Biochemist: The target is yeast cytoplasmic dynein intermediate light chain DYN3: MDNCNAWDKLLSQNESTINSTETATITAIIYSPSSKTLHQFINICFPEGSNSILDTTLINYATIGWTNDLKENYSVDVYTLIRNTDDALDLLKPFLQEHSSKVRWLILLDWTLNDQKLWLNELSYAFNKIKQLNDDNEFSVWCLNSGEILNLQRHTTVWQSVHIDFILQTLRSFCYFNDSSLFYICEDHTEEKREEAQRLKYQELLKHFCEDRDMKDHIEMVKRSEILIPKGCDSIGLIKTVDERFEPTEVKEQHFLARYMDFIPTIDKIREDRKTTSGIDLDKLYPLEVFKVNIQEELGKMFAKYRENSRI

The starting nanobody is: QVQLQESGGGLVQPGGSLRLSCAASGFTFSSNTMYWVRQAPEKGLEWVSTILGSGGITEYKESVKGRFTVSRDNAKNTLYLQMNSLKPEDAAQYYCATRGNRYTGDEFEYRGQGTQVTVSS

Here is the predicted structure of the unmutated complex.
């Protein structure tokens, strides 16, 4: 990089004098499967954005300031994107072509959408597409509503520990080989102080991720619904402690995707068990709101299938 | 019936050592990943160490790495935790644990009564 000319340097100093706060700028992009998932993430992890980010638009933008626990001020340029078409990431292309600094990606998954079968394909597509669109990326995967893991096993005969563990080992392996953090967001609404403490923890985690700070104090690798694994804190050995038979290196291979999709329970299997399983509260497992949102989930499946067929 | 019984706890001065044992029965010990977990007063269960059924892979909480060593003797159905350079923050009730085939919300569903480790001057 050659030096800027003397005039550019002088103008920069004058602007800095007027805006004398030393504010670092962060660019973050939240890539969400739905408006509902996006709203939940913002409310839990990013309350500073609650008034500025519209939840009904396909793409949104806001500039939000925060101050961390070290009294450092940051200006965060936040883009939000709802993935309901395989062209969704291309909507960011004009911004990314103009932008030359690091971009922090928050790729959301949601345990309540019944789309776990599609997760590996969607992550693979997103990571590959993002790397084509931008050179300097910091990745994180945020799995919301992970308390649903317990409900799936309590209220169906289809979901078993082996499925939950296989998804976990797959996500951990994918993130490990793609230098990404992996965070499960589990919210307990039974006690207000506990809920508040959980939210503060997730808010601190988000700030540490965006600020490139050490996140070792936030590691959780054992509690299935509360997994917190910062980039660089996992290993092949740790992943295999969940089930030794799982081979993390296979996650990188194309044939694994077909195995993953075949192994994960389908919506059709859940619906079949729903008709035959007594004692399961189907309203609790599949609330009316989830059925109304299933149109979006079905579109997501169609987009995943379309992306697969469109790859050349 | 899964049964786990911990022993070997006690009172030790800072910098001292203890060796915990866990006798296991009621399941195929050699096929199951085993865990050491601990609980200090006013704290939840804290993961300490993991060892695979074969004994081939061990992992440790960062704060105990280099000081604690987990091992197992599959012929005797026994799990061990060697704790060296003990610190006051290591004082806790220690449990050996394993997991069942169903997630019930308790990651360490099968654990013993525990053994108390106290570190004091």
């Amino acid at each position: 990089m050659d030096n800027c000319n003397a005039w550019d340097k002088l103008l920069s100093q004058n602007e800095s004098t007027i805006n004398s706060t030393e504010t670092a700028t962060i660019t973050a992009i939240i890539y969400s499967p739905s408006s509902k998932t996006l709203h939940q993430f913002i409310n839990i992890c990013f309350p500073e954005g609650s008034n500025s980010i519209l939840d009904t638009t396909l793409i949104n933008y806001a500039t939000i300031g925060w101050t961390n626990d070290l009294k450092e001020n940051y200006s965060v340029d936040v883009y939000t994107l709802i993935r309901n078409t395989d062209d969704a990431l291309d909507l960011l292309k004009p911004f990314l072509q103009e932008h030359s600094s690091k971009v922090r990606w928050l790729i959301l998954l949601d345990w309540t959408l019944n789309d776990q079968k599609l997760w590996l394909n969607e992550l693979s597509y997103a990571f590959n597409k993002i790397k084509q669109l931008n050179d300097d990326n910091e990745f994180s995967v945020w799995c919301l509503n992970s308390g649903e893991i317990l409900n799936l096993q309590r209220h169906t005969t289809v979901w078993q520990s082996v499925h939950i563990d296989f998804i976990l080992q797959t996500l951990r392996s994918f993130c490990y080989f793609n230098d990404s953090s992996l965070f499960y967001i589990c919210e307990d609404h039974t006690e207000e102080k506990r809920e508040e403490a959980q939210r503060l923890k997730y808010q601190e985690l988000l700030k540490h991720f965006c600020e490139d700070r050490d996140m070792k104090d936030h590691i959780e690798m054992v509690k299935r619904s509360e997994i917190l694994i910062p980039k660089g804190c996992d290993s092949i050995g740790l992943i295999k402690t969940v089930d030794e038979r799982f081979e993390p290196t296979e996650v990188k291979e194309q044939h694994f995707l077909a195995r993953y999709m075949d192994f994960i329970p389908t919506i059709d299997k859940i619906r079949e068990d729903r008709k035959t399983t007594s004692g399961i509260d189907l309203d609790k497992l599949y609330p009316l709101e989830v059925f109304k949102v299933n149109i979006q989930e079905e579109l997501g499946k169609m987009f995943a299938k379309y992306r697969e067929n469109s790859r050349i | 019936q899964v049964q786990l019984q911990e022993s070997g706890g006690g009172l030790v001065q800072p910098g001292g050592s203890l060796r915990l044992s866990c006798a296991a029965s009621g399941f195929t010990f050699s096929s199951n990943t085993m865990y050491w977990v601990r609980q200090a007063p006013e704290k939840g269960l804290e993961w300490v160490s993991t060892i695979l059924g074969s004994g081939g892979i061990t992992e440790y909480k960062e704060s105990v790495k280099g000081r604690f060593t987990v091992s197992r003797d599959n012929a005797k159905n026994t799990l061990y935790l060697q704790m060296n350079s003990l610190k006051p923050e290591d004082a806790a009730q220690y449990y050996c644990a394993t997991r069942g085939n169903r997630y019930t919300g308790d990651e360490f569903e099968y654990r013993g009564q525990g053994t108390q480790v106290t570190v004091s001057s």

Where is the site?

Structural biologist: It spans helices and loops of DYN3, around Ile149–Ser161, Ile219–Ser225 and Gly237–Glu244. All structures and mutation effects here are computed, not measured. Numbering runs sequentially along each chain, without an antibody scheme.

Biochemist: What does L52H do, in the nanobody's CDR2?

Structural biologist: Leu52 has no assignable contacts, because the starting design cannot be placed reliably. The mutation is disfavored by the calculation. Placement stays uncertain, so contacts offer no explanation.

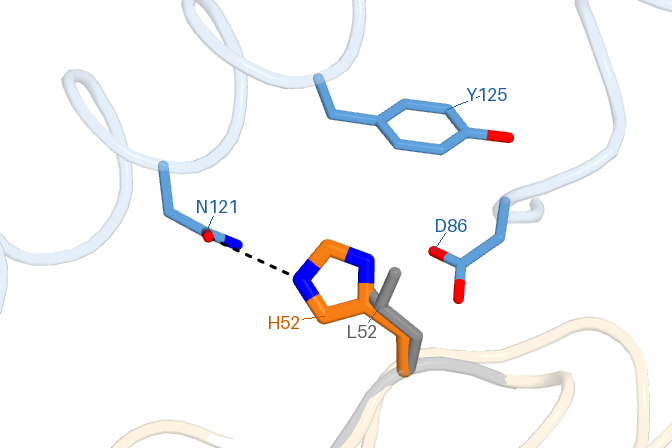
L52H near DYN3 Asp86, Asn121 and Tyr125, with the old side chain gray, the new one orange and target residues blue. Each close-up shows one of several predicted models, with close polar atoms joined by dashes; the text follows the consensus of the predictions, so the two can differ.

Biochemist: And L52W?

Structural biologist: Replacing the same unplaced leucine, tryptophan is expected to hurt. Again there is no trustworthy arrangement to interpret, and the starting design stays.

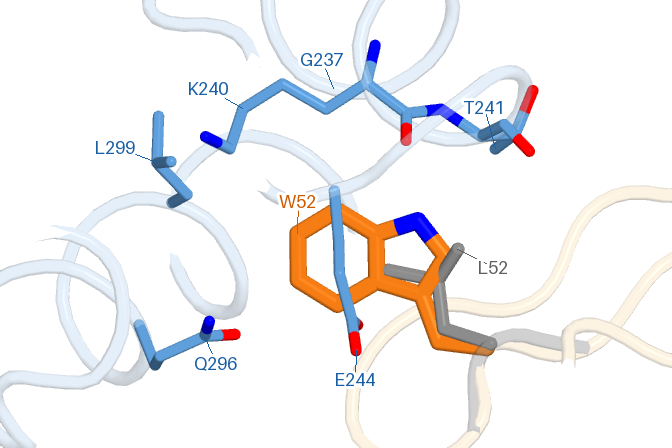
L52W with DYN3 Gly237, Lys240, Thr241 and Glu244.

Biochemist: What about L52S?

Structural biologist: Against that same start, it is predicted to strengthen binding greatly and becomes the best design so far. The nanobody now has a defined position, with Ser52 touching and hydrogen-bonding to target Glu244. A small hydroxyl side chain probably suits close approach to that carboxylate.

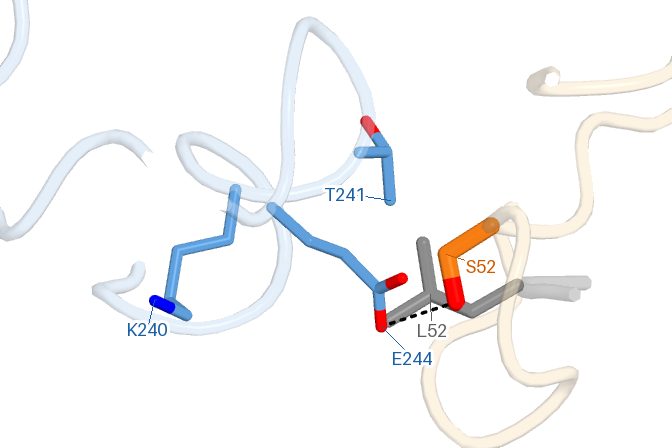
L52S with DYN3 Lys240, Thr241 and Glu244.

Biochemist: What happens with S52Q?

Structural biologist: This replaces the serine bonded to target Glu244, and the calculation strongly disfavors it. The placement becomes unreliable again. Glutamine can also form hydrogen bonds, so size likely matters: leucine, histidine, tryptophan and glutamine are all bulkier than serine, which is kept.

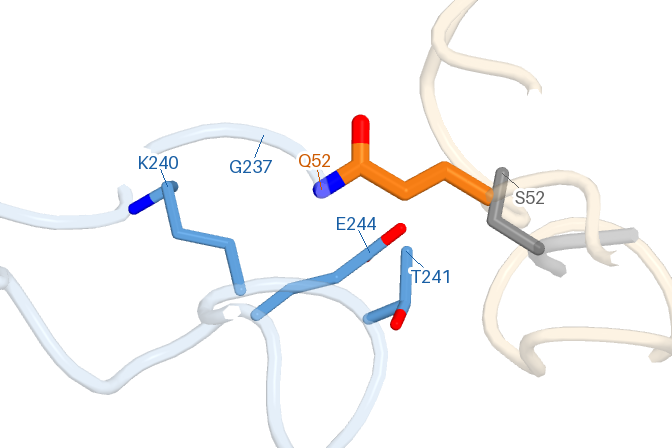
S52Q with DYN3 Gly237, Lys240, Thr241 and Glu244.

Biochemist: How does G100R fare, in CDR3?

Structural biologist: Gly100 only grazes target Ser161. The variant is expected to be a much weaker binder, so glycine stays. Arginine merely brushes target Ser161 and Arg224, while the nanobody shifts and picks up contacts with target Ser225, Ser310 and Ile312. Perhaps the original arrangement has no room for a long side chain.

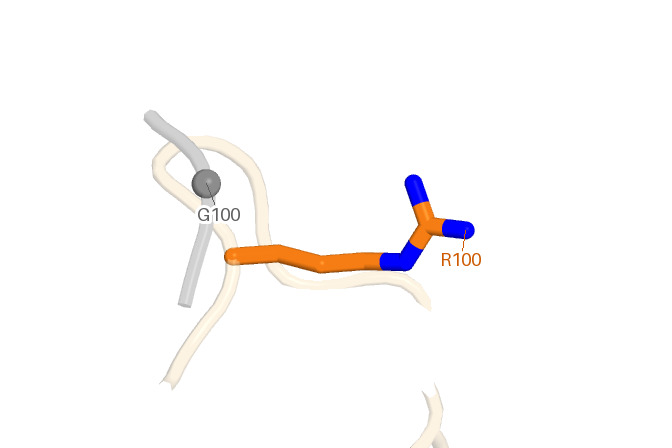
G100R in the nanobody's CDR3.

Biochemist: Back in CDR2, what about I57T?

Structural biologist: Ile57 rests against target Gly237 and Thr241. Predicted binding is about unchanged, and isoleucine stays. Threonine keeps those neighbors, adds target Leu238 and hydrogen-bonds to the Gly237 backbone. The nanobody also shifts to meet target Ile312, but these extra contacts bring no evident advantage.

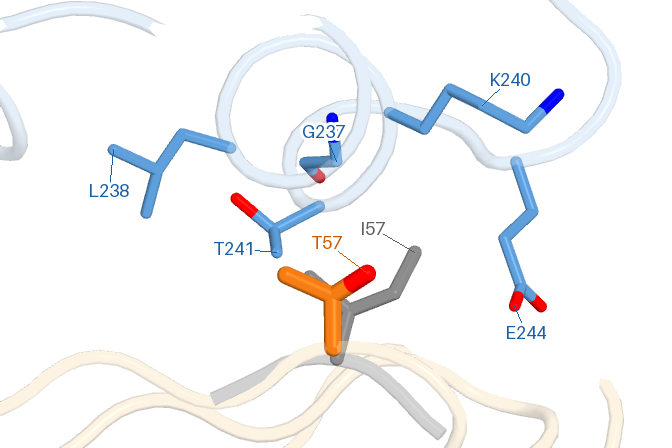
I57T with DYN3 Gly237, Leu238 and Thr241.

Biochemist: And I57Y?

Structural biologist: Here too, isoleucine starts against target Gly237 and Thr241. Tyrosine is expected to help greatly and joins Ser52 in the best design so far. It keeps both contacts and reaches target Lys240 and Glu244, while nanobody Thr33 gains a hydrogen bond to the backbone of target Val242. The broad ring plausibly covers this helix more fully.

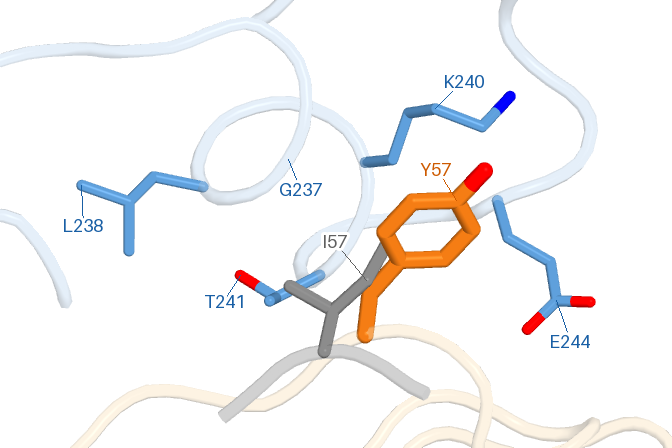
I57Y with DYN3 Gly237, Lys240, Thr241 and Glu244.

Biochemist: What does the round with G53N show?

Structural biologist: Gly53, in CDR2, bonds to target Glu244 through its backbone. The calculation is essentially indifferent, so glycine remains. Asparagine preserves that bond and leans against Glu244, but nanobody Glu107 loses its packing against target Arg224. The gain and loss may cancel.

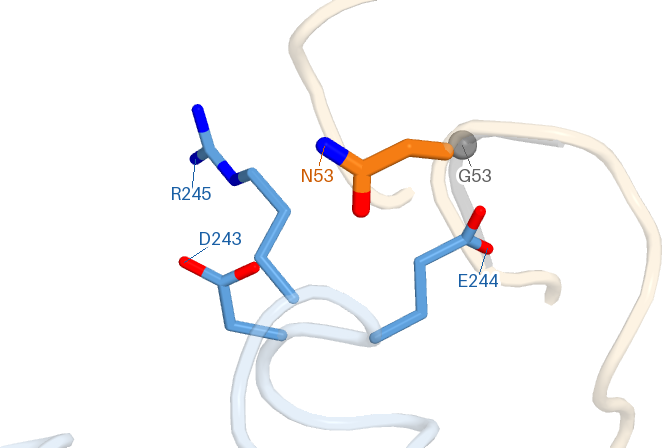
G53N with DYN3 Asp243, Glu244 and Arg245.

Biochemist: How about E59F, further along CDR2?

Structural biologist: Glu59 touches target Leu238 and hydrogen-bonds to Thr241. Expected binding stays about level, and the mutation is not kept. Phenylalanine meets a hydrophobic patch of target Met221, Val222 and Leu238. However, the Thr241 bond goes, as do those from nanobody Gly53 to target Glu244 and from nanobody Arg102 to target Gln153, possibly offsetting the new packing.

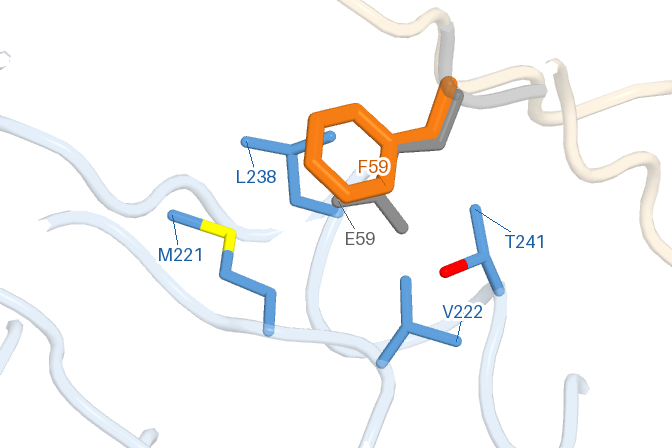
E59F with DYN3 Met221, Val222, Leu238 and Thr241.

Biochemist: What does R102L do in CDR3?

Structural biologist: Arg102 hydrogen-bonds to the backbones of target Gln153 and Thr156, and its own backbone bonds to target Ser161. The mutation is predicted to weaken binding, so arginine stays. Leucine lies against target Gln153 and Gln160 but makes none of those bonds, which seems a poor trade on this polar surface.

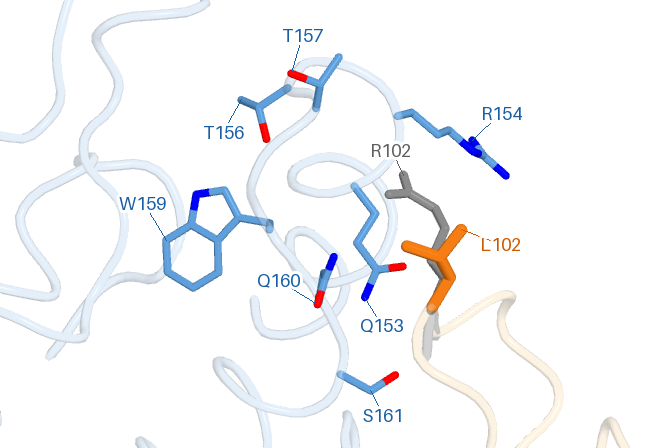
R102L with DYN3 Gln153, Thr156, Gln160 and Ser161.

Biochemist: And E59Y?

Structural biologist: The glutamate still contacts target Leu238 and Thr241. Tyrosine is favored by the calculation and is carried forward. It covers target Met221, Val222 and Leu238 as phenylalanine does, but without the hydrogen-bond losses elsewhere. That may explain the difference, as no bond is seen for its hydroxyl.

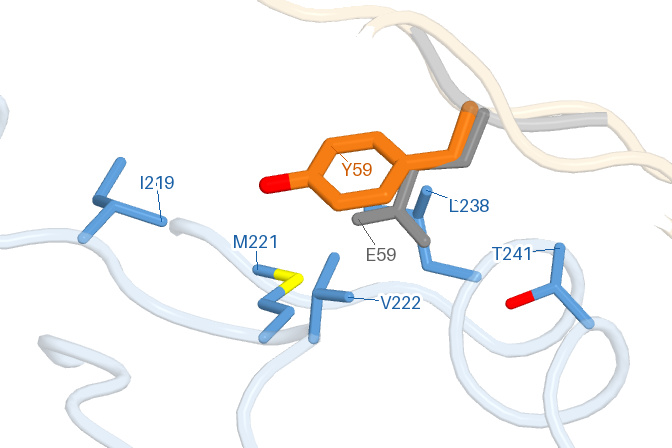
E59Y with DYN3 Met221, Val222, Leu238 and Thr241.

Biochemist: What about T50E?

Structural biologist: Thr50, in CDR2, makes only glancing contact with target Thr241. Glutamate is expected to hurt badly and is not kept. The complex no longer has a dependable arrangement, perhaps because a longer, charged side chain cannot be accommodated there.

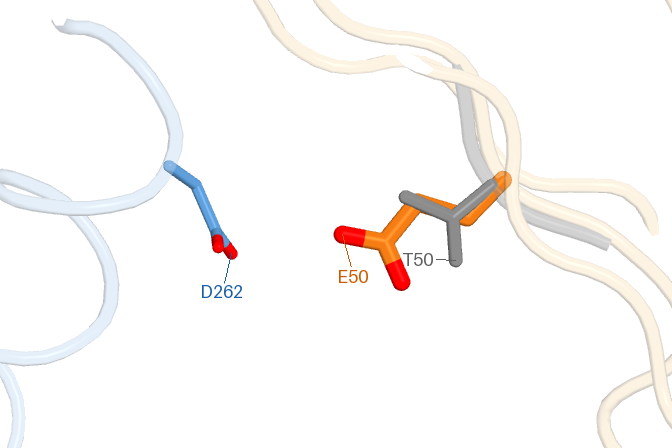
T50E with DYN3 Asp262.

Biochemist: How does Y59W compare?

Structural biologist: Tyr59 sits on target Met221, Val222 and Leu238. The tryptophan variant is expected to be a slightly weaker binder, so tyrosine stays. The larger ring reaches the same residues and may just fit them less comfortably.

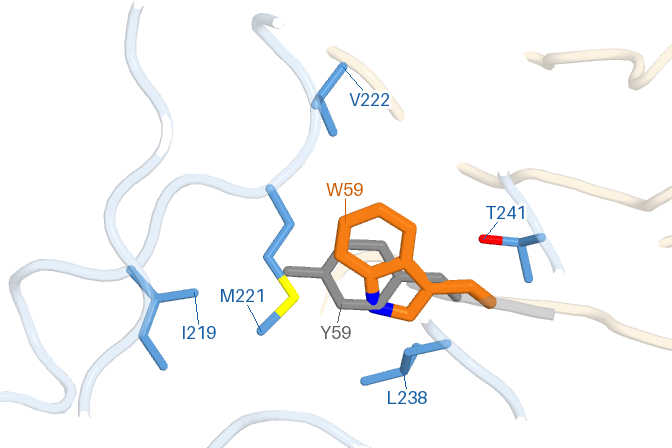
Y59W with DYN3 Met221, Val222 and Leu238.

Biochemist: And R102Q?

Structural biologist: Arg102 touches target Gln153, bonds to the Gln153 and Thr156 backbones, and holds target Ser161 through its own backbone. Predicted binding hardly changes, and arginine is retained. Glutamine keeps only the Ser161 bond, while nanobody Tyr57 picks up packing against target Thr241. Since leucine loses that backbone bond and is disfavored, it may matter more than arginine's side-chain bonds.

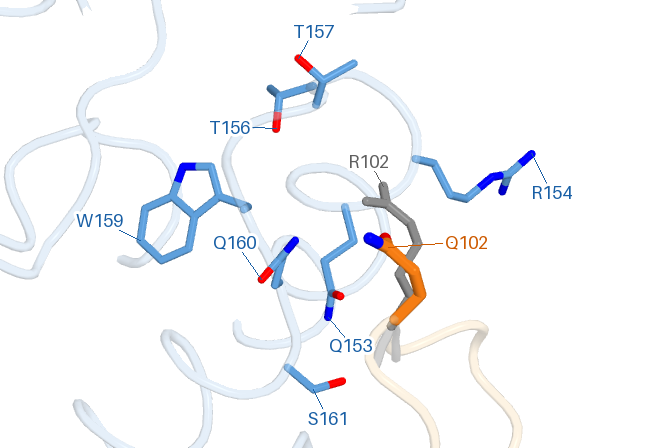
R102Q with DYN3 Gln153, Thr156 and Ser161.

Biochemist: Which design comes out best overall?

Structural biologist: L52S+I57Y+E59Y, which has a confidently modelled interface and is expected to be a far stronger binder than the start: QVQLQESGGGLVQPGGSLRLSCAASGFTFSSNTMYWVRQAPEKGLEWVSTISGSGGYTYYKESVKGRFTVSRDNAKNTLYLQMNSLKPEDAAQYYCATRGNRYTGDEFEYRGQGTQVTVSS

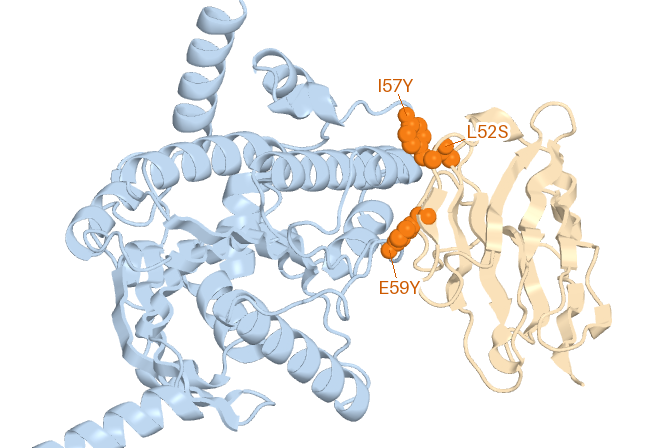
The final complex, with DYN3 pale blue, the nanobody pale orange and the side chains from L52S+I57Y+E59Y as orange spheres.

Biochemist: So what does this target want from a binder?

Structural biologist: In CDR2, the predictions favor a small hydrogen-bond donor at position 52, which joins Gly53 and Ser54 in holding target Glu244. They favor tyrosine at 57, along the target helix bearing Gly237 and Lys240, and at 59, over target Met221, Val222 and Leu238. Phenylalanine and tryptophan do not match tyrosine at 59.

In the modelled CDR3, the backbone of residues 100–103 bonds to target Ser161, with arginine or glutamine suiting position 102. Nanobody Tyr103 lies against target Ile149, Leu150 and Arg224, and nanobody Glu107 forms a salt bridge with that arginine. Nanobody Phe108 and framework Trp47 meet target Val222. These last four positions are not varied, so their importance is untested.

The predictions argue against bulk at 52, glutamate at 50, arginine at 100 and leucine at 102. Even where a small residue scarcely meets DYN3, as at 50 and 100, they favor keeping it over the long, charged replacement tried.